# Engineering a nanobody against N-(5'-phosphoribosyl)anthranilate isomerase

The target was a bacterial N-(5'-phosphoribosyl)anthranilate isomerase, an enzyme of tryptophan biosynthesis.

Target sequence: MNVRVKICGITRRQDAEHAIACGADALGLVFYPGSPRYVELEAACRLVEGLPPFVSLVGLFVNADAETIRRTAAACRLDLVQLHGDESPEDCRLPGLKVIKALRVRDRQSLQRVDDYRVDGLLLDAWCPESYGGTGKTFDWELAAGLARRRPLILAGGLNPDNVAEAVRRVAPFAVDVSSGVESSPGIKDPAKVAAFIANARKNAPAEDGVGGGVNC

Starting nanobody: EVQLVESGGGVVQPGGSLRLSCAASGFTFSDYPMYWYRQAAGIERELIASITRGGSTWYVKSVKGRFTISRDNSENTMYLQMNSLRAEDTGLYYCATVGPRNKDLLGPDHWGQGTLVTVSS

Structure prediction before any mutation:
Amino acid sequence: MNVRVKICGITRRQDAEHAIACGADALGLVFYPGSPRYVELEAACRLVEGLPPFVSLVGLFVNADAETIRRTAAACRLDLVQLHGDESPEDCRLPGLKVIKALRVRDRQSLQRVDDYRVDGLLLDAWCPESYGGTGKTFDWELAAGLARRRPLILAGGLNPDNVAEAVRRVAPFAVDVSSGVESSPGIKDPAKVAAFIANARKNAPAEDGVGGGVNC
Amino acid sequence: EVQLVESGGGVVQPGGSLRLSCAASGFTFSDYPMYWYRQAAGIERELIASITRGGSTWYVKSVKGRFTISRDNSENTMYLQMNSLRAEDTGLYYCATVGPRNKDLLGPDHWGQGTLVTVSS
Repeated sequence: MNVRVKICGITRRQDAEHAIACGADALGLVFYPGSPRYVELEAACRLVEGLPPFVSLVGLFVNADAETIRRTAAACRLDLVQLHGDESPEDCRLPGLKVIKALRVRDRQSLQRVDDYRVDGLLLDAWCPESYGGTGKTFDWELAAGLARRRPLILAGGLNPDNVAEAVRRVAPFAVDVSSGVESSPGIKDPAKVAAFIANARKNAPAEDGVGGGVNC
Repeated sequence: EVQLVESGGGVVQPGGSLRLSCAASGFTFSDYPMYWYRQAAGIERELIASITRGGSTWYVKSVKGRFTISRDNSENTMYLQMNSLRAEDTGLYYCATVGPRNKDLLGPDHWGQGTLVTVSS
């Protein structure tokens, strides 16, 4: 089974093209102006124009209203929207759009109510401020693995080429997501790190027997 | 070490103008976006303007057309030109950026101490 790979925070066409050439399944565009990876709507539309099929375009929003989300998704022909703020389960009900809800580790209330989110995918932002010395040892891998067995889980937060293989092995997520872990500076991807991340996400994954899975992608 | 120092705040009458400055050091200023946030009494900090490394700007609706963010990479300084000031513009104005070690945070991780702007009639 091949884990899916999303490269988020794309700000330049060349970075989008390189990620696709390396086998990325999805590209993330950030429509939140407070992010260093923010892309203005018209620039984002130019950036994605003419990209090949079979790569999902994901727009990331933080506490945006439904009208703004829908208008942006239509203009850039987004395939999914990712809600990364304090959106309630009701805010995630966007008929006609595929929705990913990001759950942050420090938002314990959202984690406790994960089943209330009736969305197409869950993204777990695993960065933990209590141990943000970069160890990752306080991250609850068993919580993530449990969610991954129940929902299409996208594992994110602190992933990089050096740790993604272990994260995939431990969690068995539907997908992995990376932004800063493959950058040379905020919003600028490092081509070698992108290539390594994608390769390592798929390296040493145990072969699945295909029993009951029907995974033929 | 990233350091951000705001200046230019003060007391001004409605309709007046102020220019805020943010002197930056400890990082390659031209490689990073810069932000102005505003905090009115009893309200959380609000992003009011941003400028990307390439010079593209964004403004919140309440200030668009009245405020202009700019940057001078040779002086490591960001500016906020505030025109047609209103009483509701009163607040503490913060300069902010994303540091070189910003991981996957959505938003700035380095802040100045703020400069006070008071618009009083």

The site consisted mainly of target loops, including Tyr32 to Glu40, His84, Ser180 and Pro186, together with strand residues such as Cys8 and Leu60. Numbering is sequential along each chain and follows no antibody scheme.

Every structure and binding effect described here was computed, not measured.

## Round 1: Thr52Val

According to the prediction, the Thr52Val variant bound worse than the starting design, which was retained. Neither side chain at this CDR2 position made steady contact with the target, so the contacts did not explain the cost of replacing a hydroxyl with a methyl group.

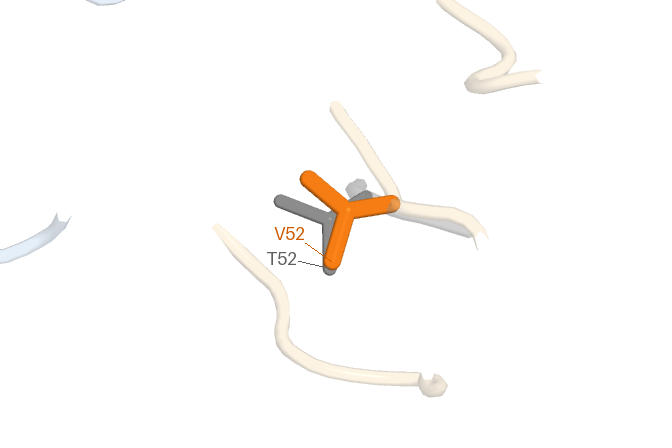
Thr52Val is shown with the old side chain gray and the new one orange; target residues, blue in these close-ups, are too distant to appear here. Each close-up shows one of several predicted models, with close polar atoms joined by dashes; some don't hold up in repeat predictions, and the text doesn't count them.

## Round 2: Tyr32Arg + Pro33Ala + Gly107Asp

Under Tyr32Arg + Pro33Ala + Gly107Asp, predicted binding was impaired, and the starting design stood. In CDR1, Tyr32 had rested against target Pro186 and Pro33 against target Pro36, while Gly107 in CDR3 had grazed target Gly34 to Pro36. The variant could not be placed reliably. Lost packing or the new charges might have been responsible.

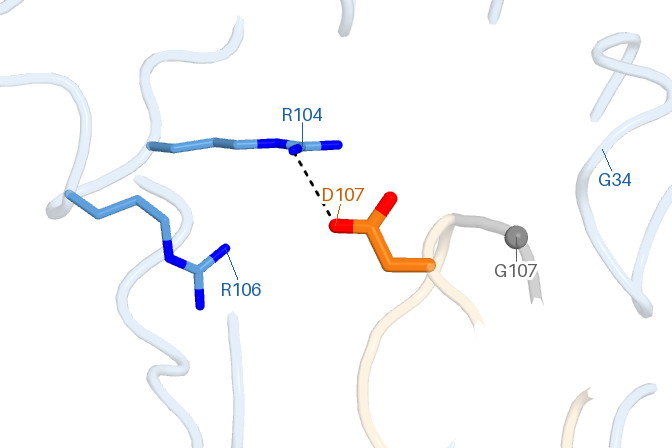
Gly107Asp is shown with target Gly34, Arg104 and Arg106.

## Round 3: Gly107Met

Gly107Met probably left the binder holding the target more tightly, as modelled, and was carried forward. The methionine only brushed target Pro36, but contacts changed elsewhere. Binder Leu47 gained packing against target Gly34, and binder Ser56 a hydrogen bond to target Glu40, while binder Tyr32 and Pro33 lost their packing. Replacing a flexible glycine may therefore have helped indirectly, by changing how CDR3 sat.

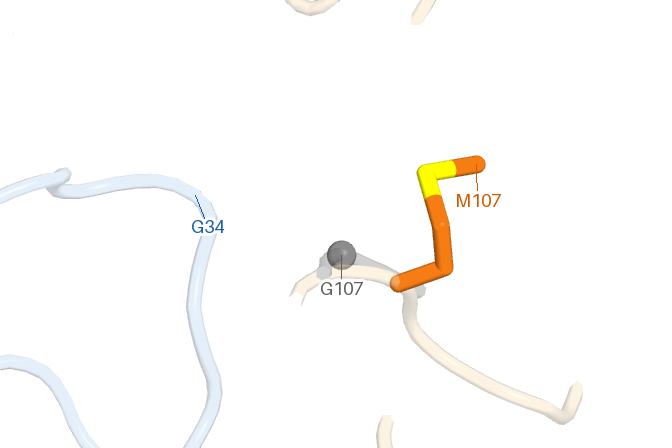
Gly107Met is shown with target Gly34.

## Round 4: Trp58Tyr + Lys103Thr + Leu106Ile

For this binder, Trp58Tyr + Lys103Thr + Leu106Ile was predicted to hinder binding and was dropped. In CDR2, Tyr58 still met target Pro33. In CDR3, Ile106 kept leucine's contacts with target Tyr32, Val62 and His84, and position 103 exchanged a backbone hydrogen bond to target Ser180 for packing. The lost bond, the smaller ring or the altered branching could each have mattered.

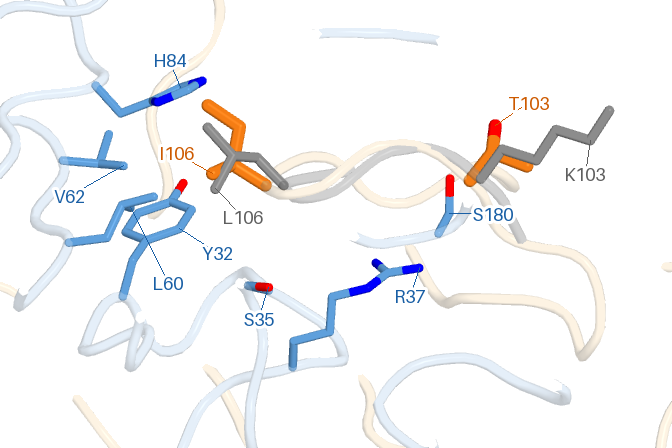
Leu106Ile and Lys103Thr are shown with target residues including Tyr32, Val62, His84 and Ser180.

## Round 5: Leu106Ile

Given Leu106Ile alone, the model expected greatly diminished binding, so Gly107Met remained the best design so far. The pose shifted, and Ile106 lay against target Leu60 and His84, having left Tyr32 and Val62.

Binder Pro33 regained target Pro36, and binder Tyr35 and Tyr37 formed hydrogen bonds to the target's Gly34 backbone and Tyr32, respectively. However, binder Leu47 lost target Gly34, and binder Ser56 and Asn102 lost their bonds to target Glu40 and Arg37. Isoleucine branches closer to the backbone than leucine, which may have unsettled the fit in this background.

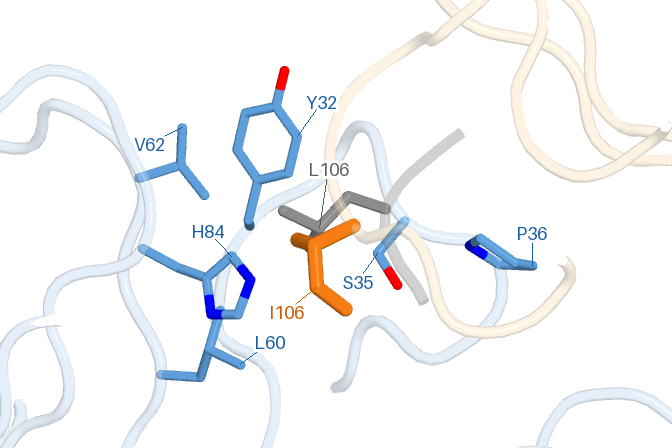
Leu106Ile is shown with target residues including Tyr32, Leu60, Val62 and His84.

## Round 6: Gly99Leu

According to the prediction, the Gly99Leu variant bound far worse than the best design so far, and it was discarded. This CDR3 glycine had lightly touched target Pro186, whereas leucine gave no dependable pose. The loop may have needed glycine's small size or backbone freedom.

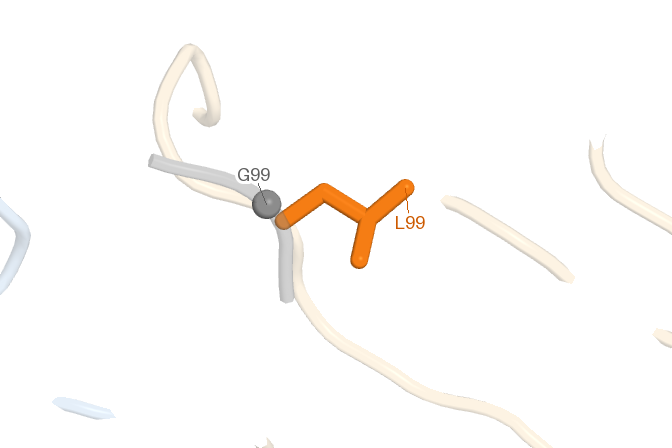
Gly99Leu is shown, with no target residue near enough to draw.

## Round 7: Tyr35Trp + Lys103Thr + Leu106Ile

Under Tyr35Trp + Lys103Thr + Leu106Ile, computed binding improved, and all three mutations were kept. In CDR1, Tyr35 had packed only against target Gly34. The larger tryptophan spread across target Gly34, Ser35 and Pro36 and hydrogen-bonded to the backbone of target Pro33. Thr103 and Ile106 made the same contacts as in round 4, and binder Leu47 lost target Gly34.

The same CDR3 pair had fared worse alongside Trp58Tyr. This suggested value in tryptophan at position 35, 58 or both, although Tyr35Trp was never tested alone.

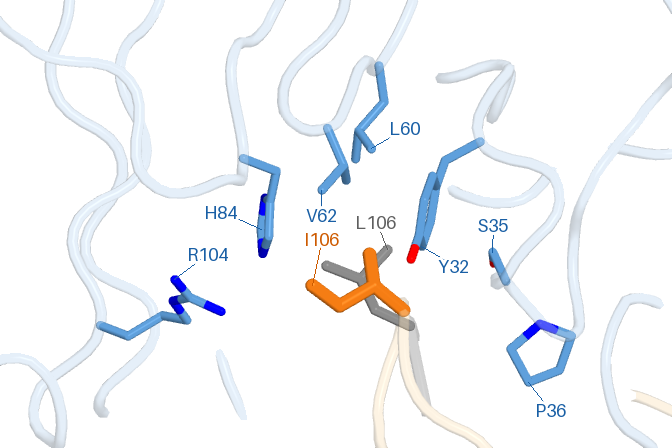
Leu106Ile is shown with target residues including Tyr32, Ser35, Val62 and His84.

## Round 8: Trp35Tyr + Ile106Trp + Pro108Leu

Trp35Tyr + Ile106Trp + Pro108Leu probably left the binder attached far less tightly, by the model's estimate, and was rejected. No reliable pose emerged. The mutations removed the indole lying along target Pro33 to Pro36, added bulk beside target Tyr32, Val62 and His84, and replaced a CDR3 proline that skimmed target Gly34. Crowding and lost packing were both plausible causes.

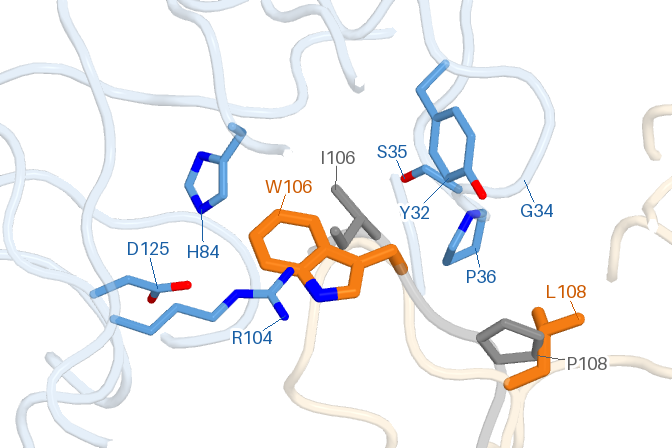
Ile106Trp and Pro108Leu are shown with target residues including Tyr32, Gly34 and His84.

## Round 9: Arg53Thr + Asn102Arg + Asp104Ser

For this binder, Arg53Thr + Asn102Arg + Asp104Ser severely hindered predicted binding and was not kept. Arg53 in CDR2 had only grazed target Ile188. In CDR3, however, Asn102 and Asp104 had hydrogen-bonded to target Arg37, and Asp104 had formed a salt bridge with target Arg106. The variant's position was uncertain, but adding a positive charge and removing a negative one near these arginines was likely unfavorable.

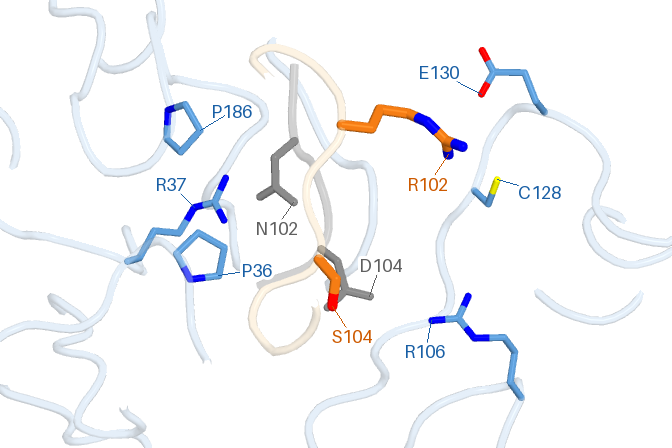
Asn102Arg and Asp104Ser are laid onto the earlier design's pose, with target residues including Arg37 and Arg106.

## Round 10: Val98Trp + Gly99Trp + Thr103Gln

Given Val98Trp + Gly99Trp + Thr103Gln, the model expected sharply diminished binding, and the variant was dropped. In CDR3, Val98 had nestled against target Pro36 and Pro186, Gly99 had brushed that same Pro186, and Thr103 had met target Ser180. All three replacements were larger, and no trustworthy pose was found, perhaps for lack of room.

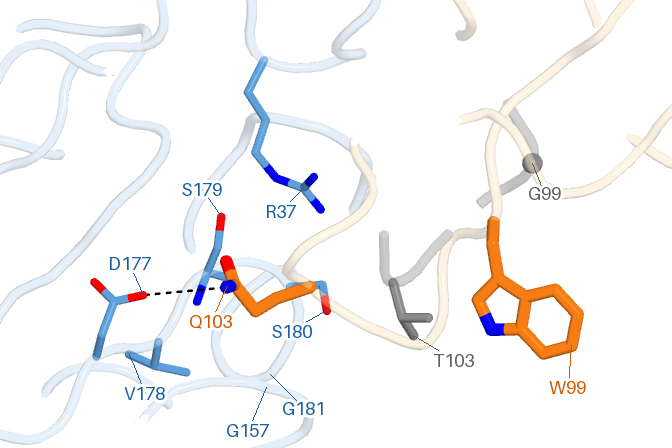
Thr103Gln and Gly99Trp are shown with target residues including Arg37, Ser179 and Ser180.

## Round 11: Trp58Lys

The Trp58Lys variant was predicted to bind far worse than the best design so far, so tryptophan stayed. Its ring had lain against target Pro33, and with lysine the binder could not be placed with confidence. Aromatic faces pack well against proline, a role that tyrosine had also filled but that a flexible, charged chain presumably could not.

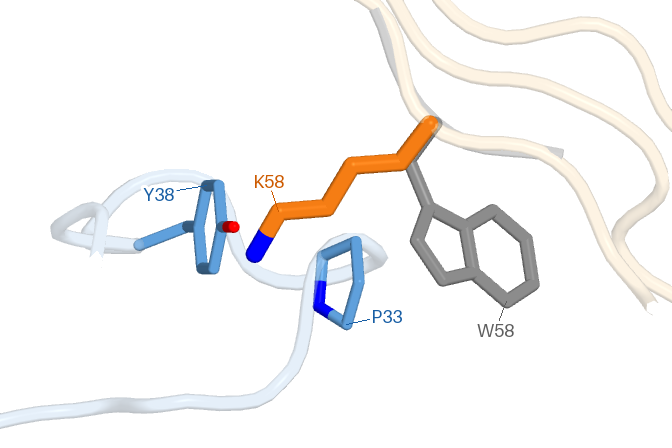
Trp58Lys is laid onto the earlier design's pose, with target Pro33 and Tyr38.

## Round 12: Gly54Ser

Under Gly54Ser, predicted binding was essentially preserved, and the mutation was not adopted. Neither residue at this CDR2 position contacted the target steadily, consistent with a small change away from the interface.

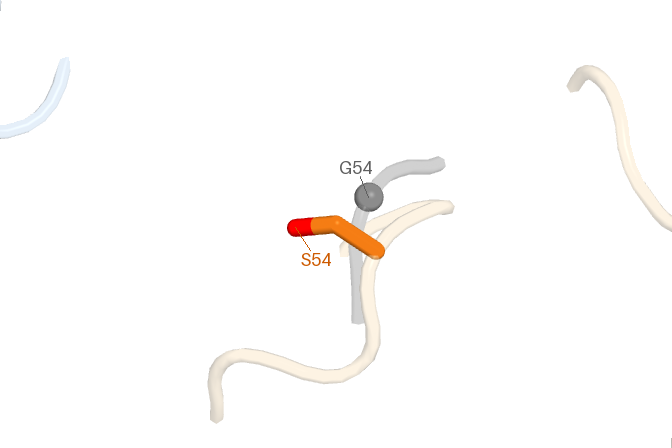
Gly54Ser is shown, with no target residue near enough to draw.

## Round 13: Pro108Gly

Pro108Gly probably left the binder gripping more tightly, as computed, and was carried forward. Proline had just reached target Gly34, and glycine lightly touched both Gly34 and Pro36. Such faint contacts hardly explained the gain. Removing the rigid ring may have let CDR3 settle more comfortably.

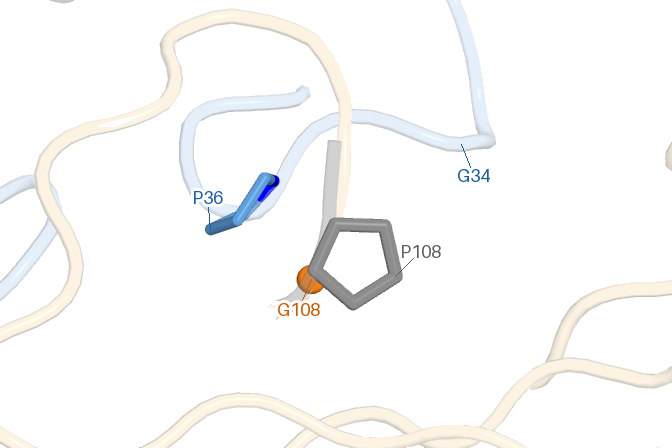
Pro108Gly is shown with target Gly34 and Pro36.

## Round 14: Ser50Gly + Val98Ile + Gly99Asn

For this binder, Ser50Gly + Val98Ile + Gly99Asn greatly hindered modelled binding and was discarded. Ser50 in CDR2 had skimmed target Pro33, while positions 98 and 99 had faced target Pro186, with Val98 also meeting target Pro36. The variant had no dependable pose. Losing Gly99 was a likely contributor, given round 6, although its effect was not separated here.

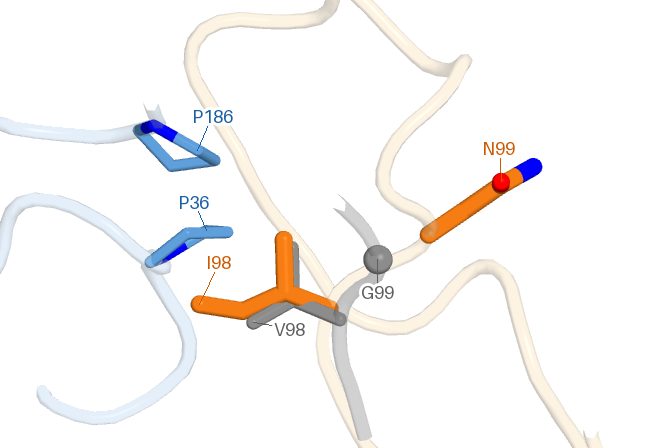
Val98Ile and Gly99Asn are laid onto the earlier design's pose, with target Pro36 and Pro186.

## Round 15: Trp35Met + Ser56Asn + Ile106His

Given Trp35Met + Ser56Asn + Ile106His, the model expected much diminished binding, and the set was rejected. No pose was reliable enough to show why. Methionine could not reproduce the flat indole along target Pro33 to Pro36, asparagine might have disturbed the CDR2 hydrogen bond to target Glu40, and histidine brought polarity to the packing against target Tyr32, Val62 and His84.

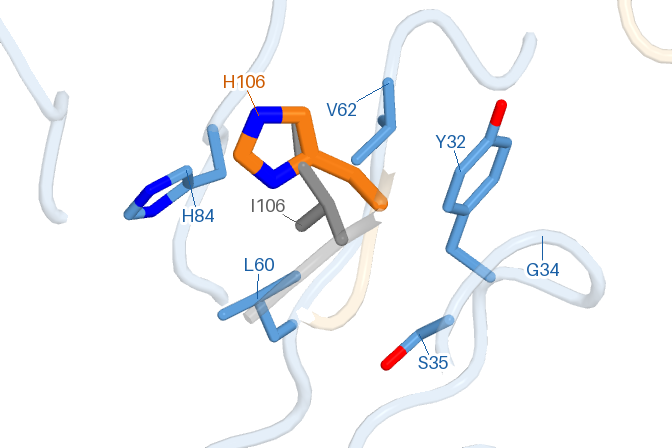
Ile106His is laid onto the earlier design's pose, with target residues including Tyr32, Val62 and His84.

## The final design

The best design overall came from round 13 and carried Tyr35Trp + Lys103Thr + Leu106Ile + Gly107Met + Pro108Gly. It was predicted to bind far better than the start, and its interface was modelled with moderate confidence.

Final sequence: EVQLVESGGGVVQPGGSLRLSCAASGFTFSDYPMWWYRQAAGIERELIASITRGGSTWYVKSVKGRFTISRDNSENTMYLQMNSLRAEDTGLYYCATVGPRNTDLIMGDHWGQGTLVTVSS

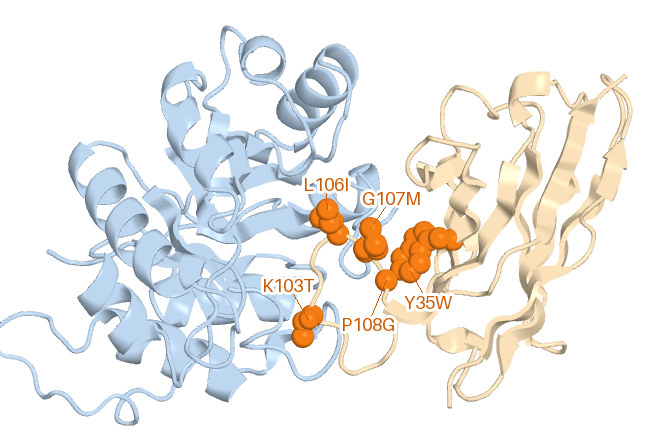
The final complex is shown with the target pale blue, the binder pale orange and the side chains that differ from the start as orange spheres.

## What the target wants from a binder

The predictions favored broad aromatic surfaces against the target's Tyr32 to Pro36 loop, supplied by binder Trp35 and Trp58 and supported by framework Leu47. They also favored medium-sized aliphatic side chains in CDR3: Val98 against target Pro36 and Pro186, and leucine or isoleucine at 106, depending on the other mutations, against target Tyr32, Val62 and His84. Binder Leu105, never varied, reached target Cys8 and Leu60.

Compact polar residues completed the modelled interface, with binder Ser56 meeting target Glu40, Asn102 and Asp104 meeting target Arg37, and Thr103 meeting target Ser180. In the untested framework positions, Lys61 formed a salt bridge with target Asp65, while Glu44 sat near the like-charged target Asp86.

Binder Gly99, Met107 and Gly108 were favored despite minimal contact, possibly because they shaped CDR3. The predictions argued against replacing Gly99 or putting lysine at 58. Less directly, since those mutations came in groups, they also argued against bulky rings at 98 or 106 and added positive charge near target Arg37 and Arg106.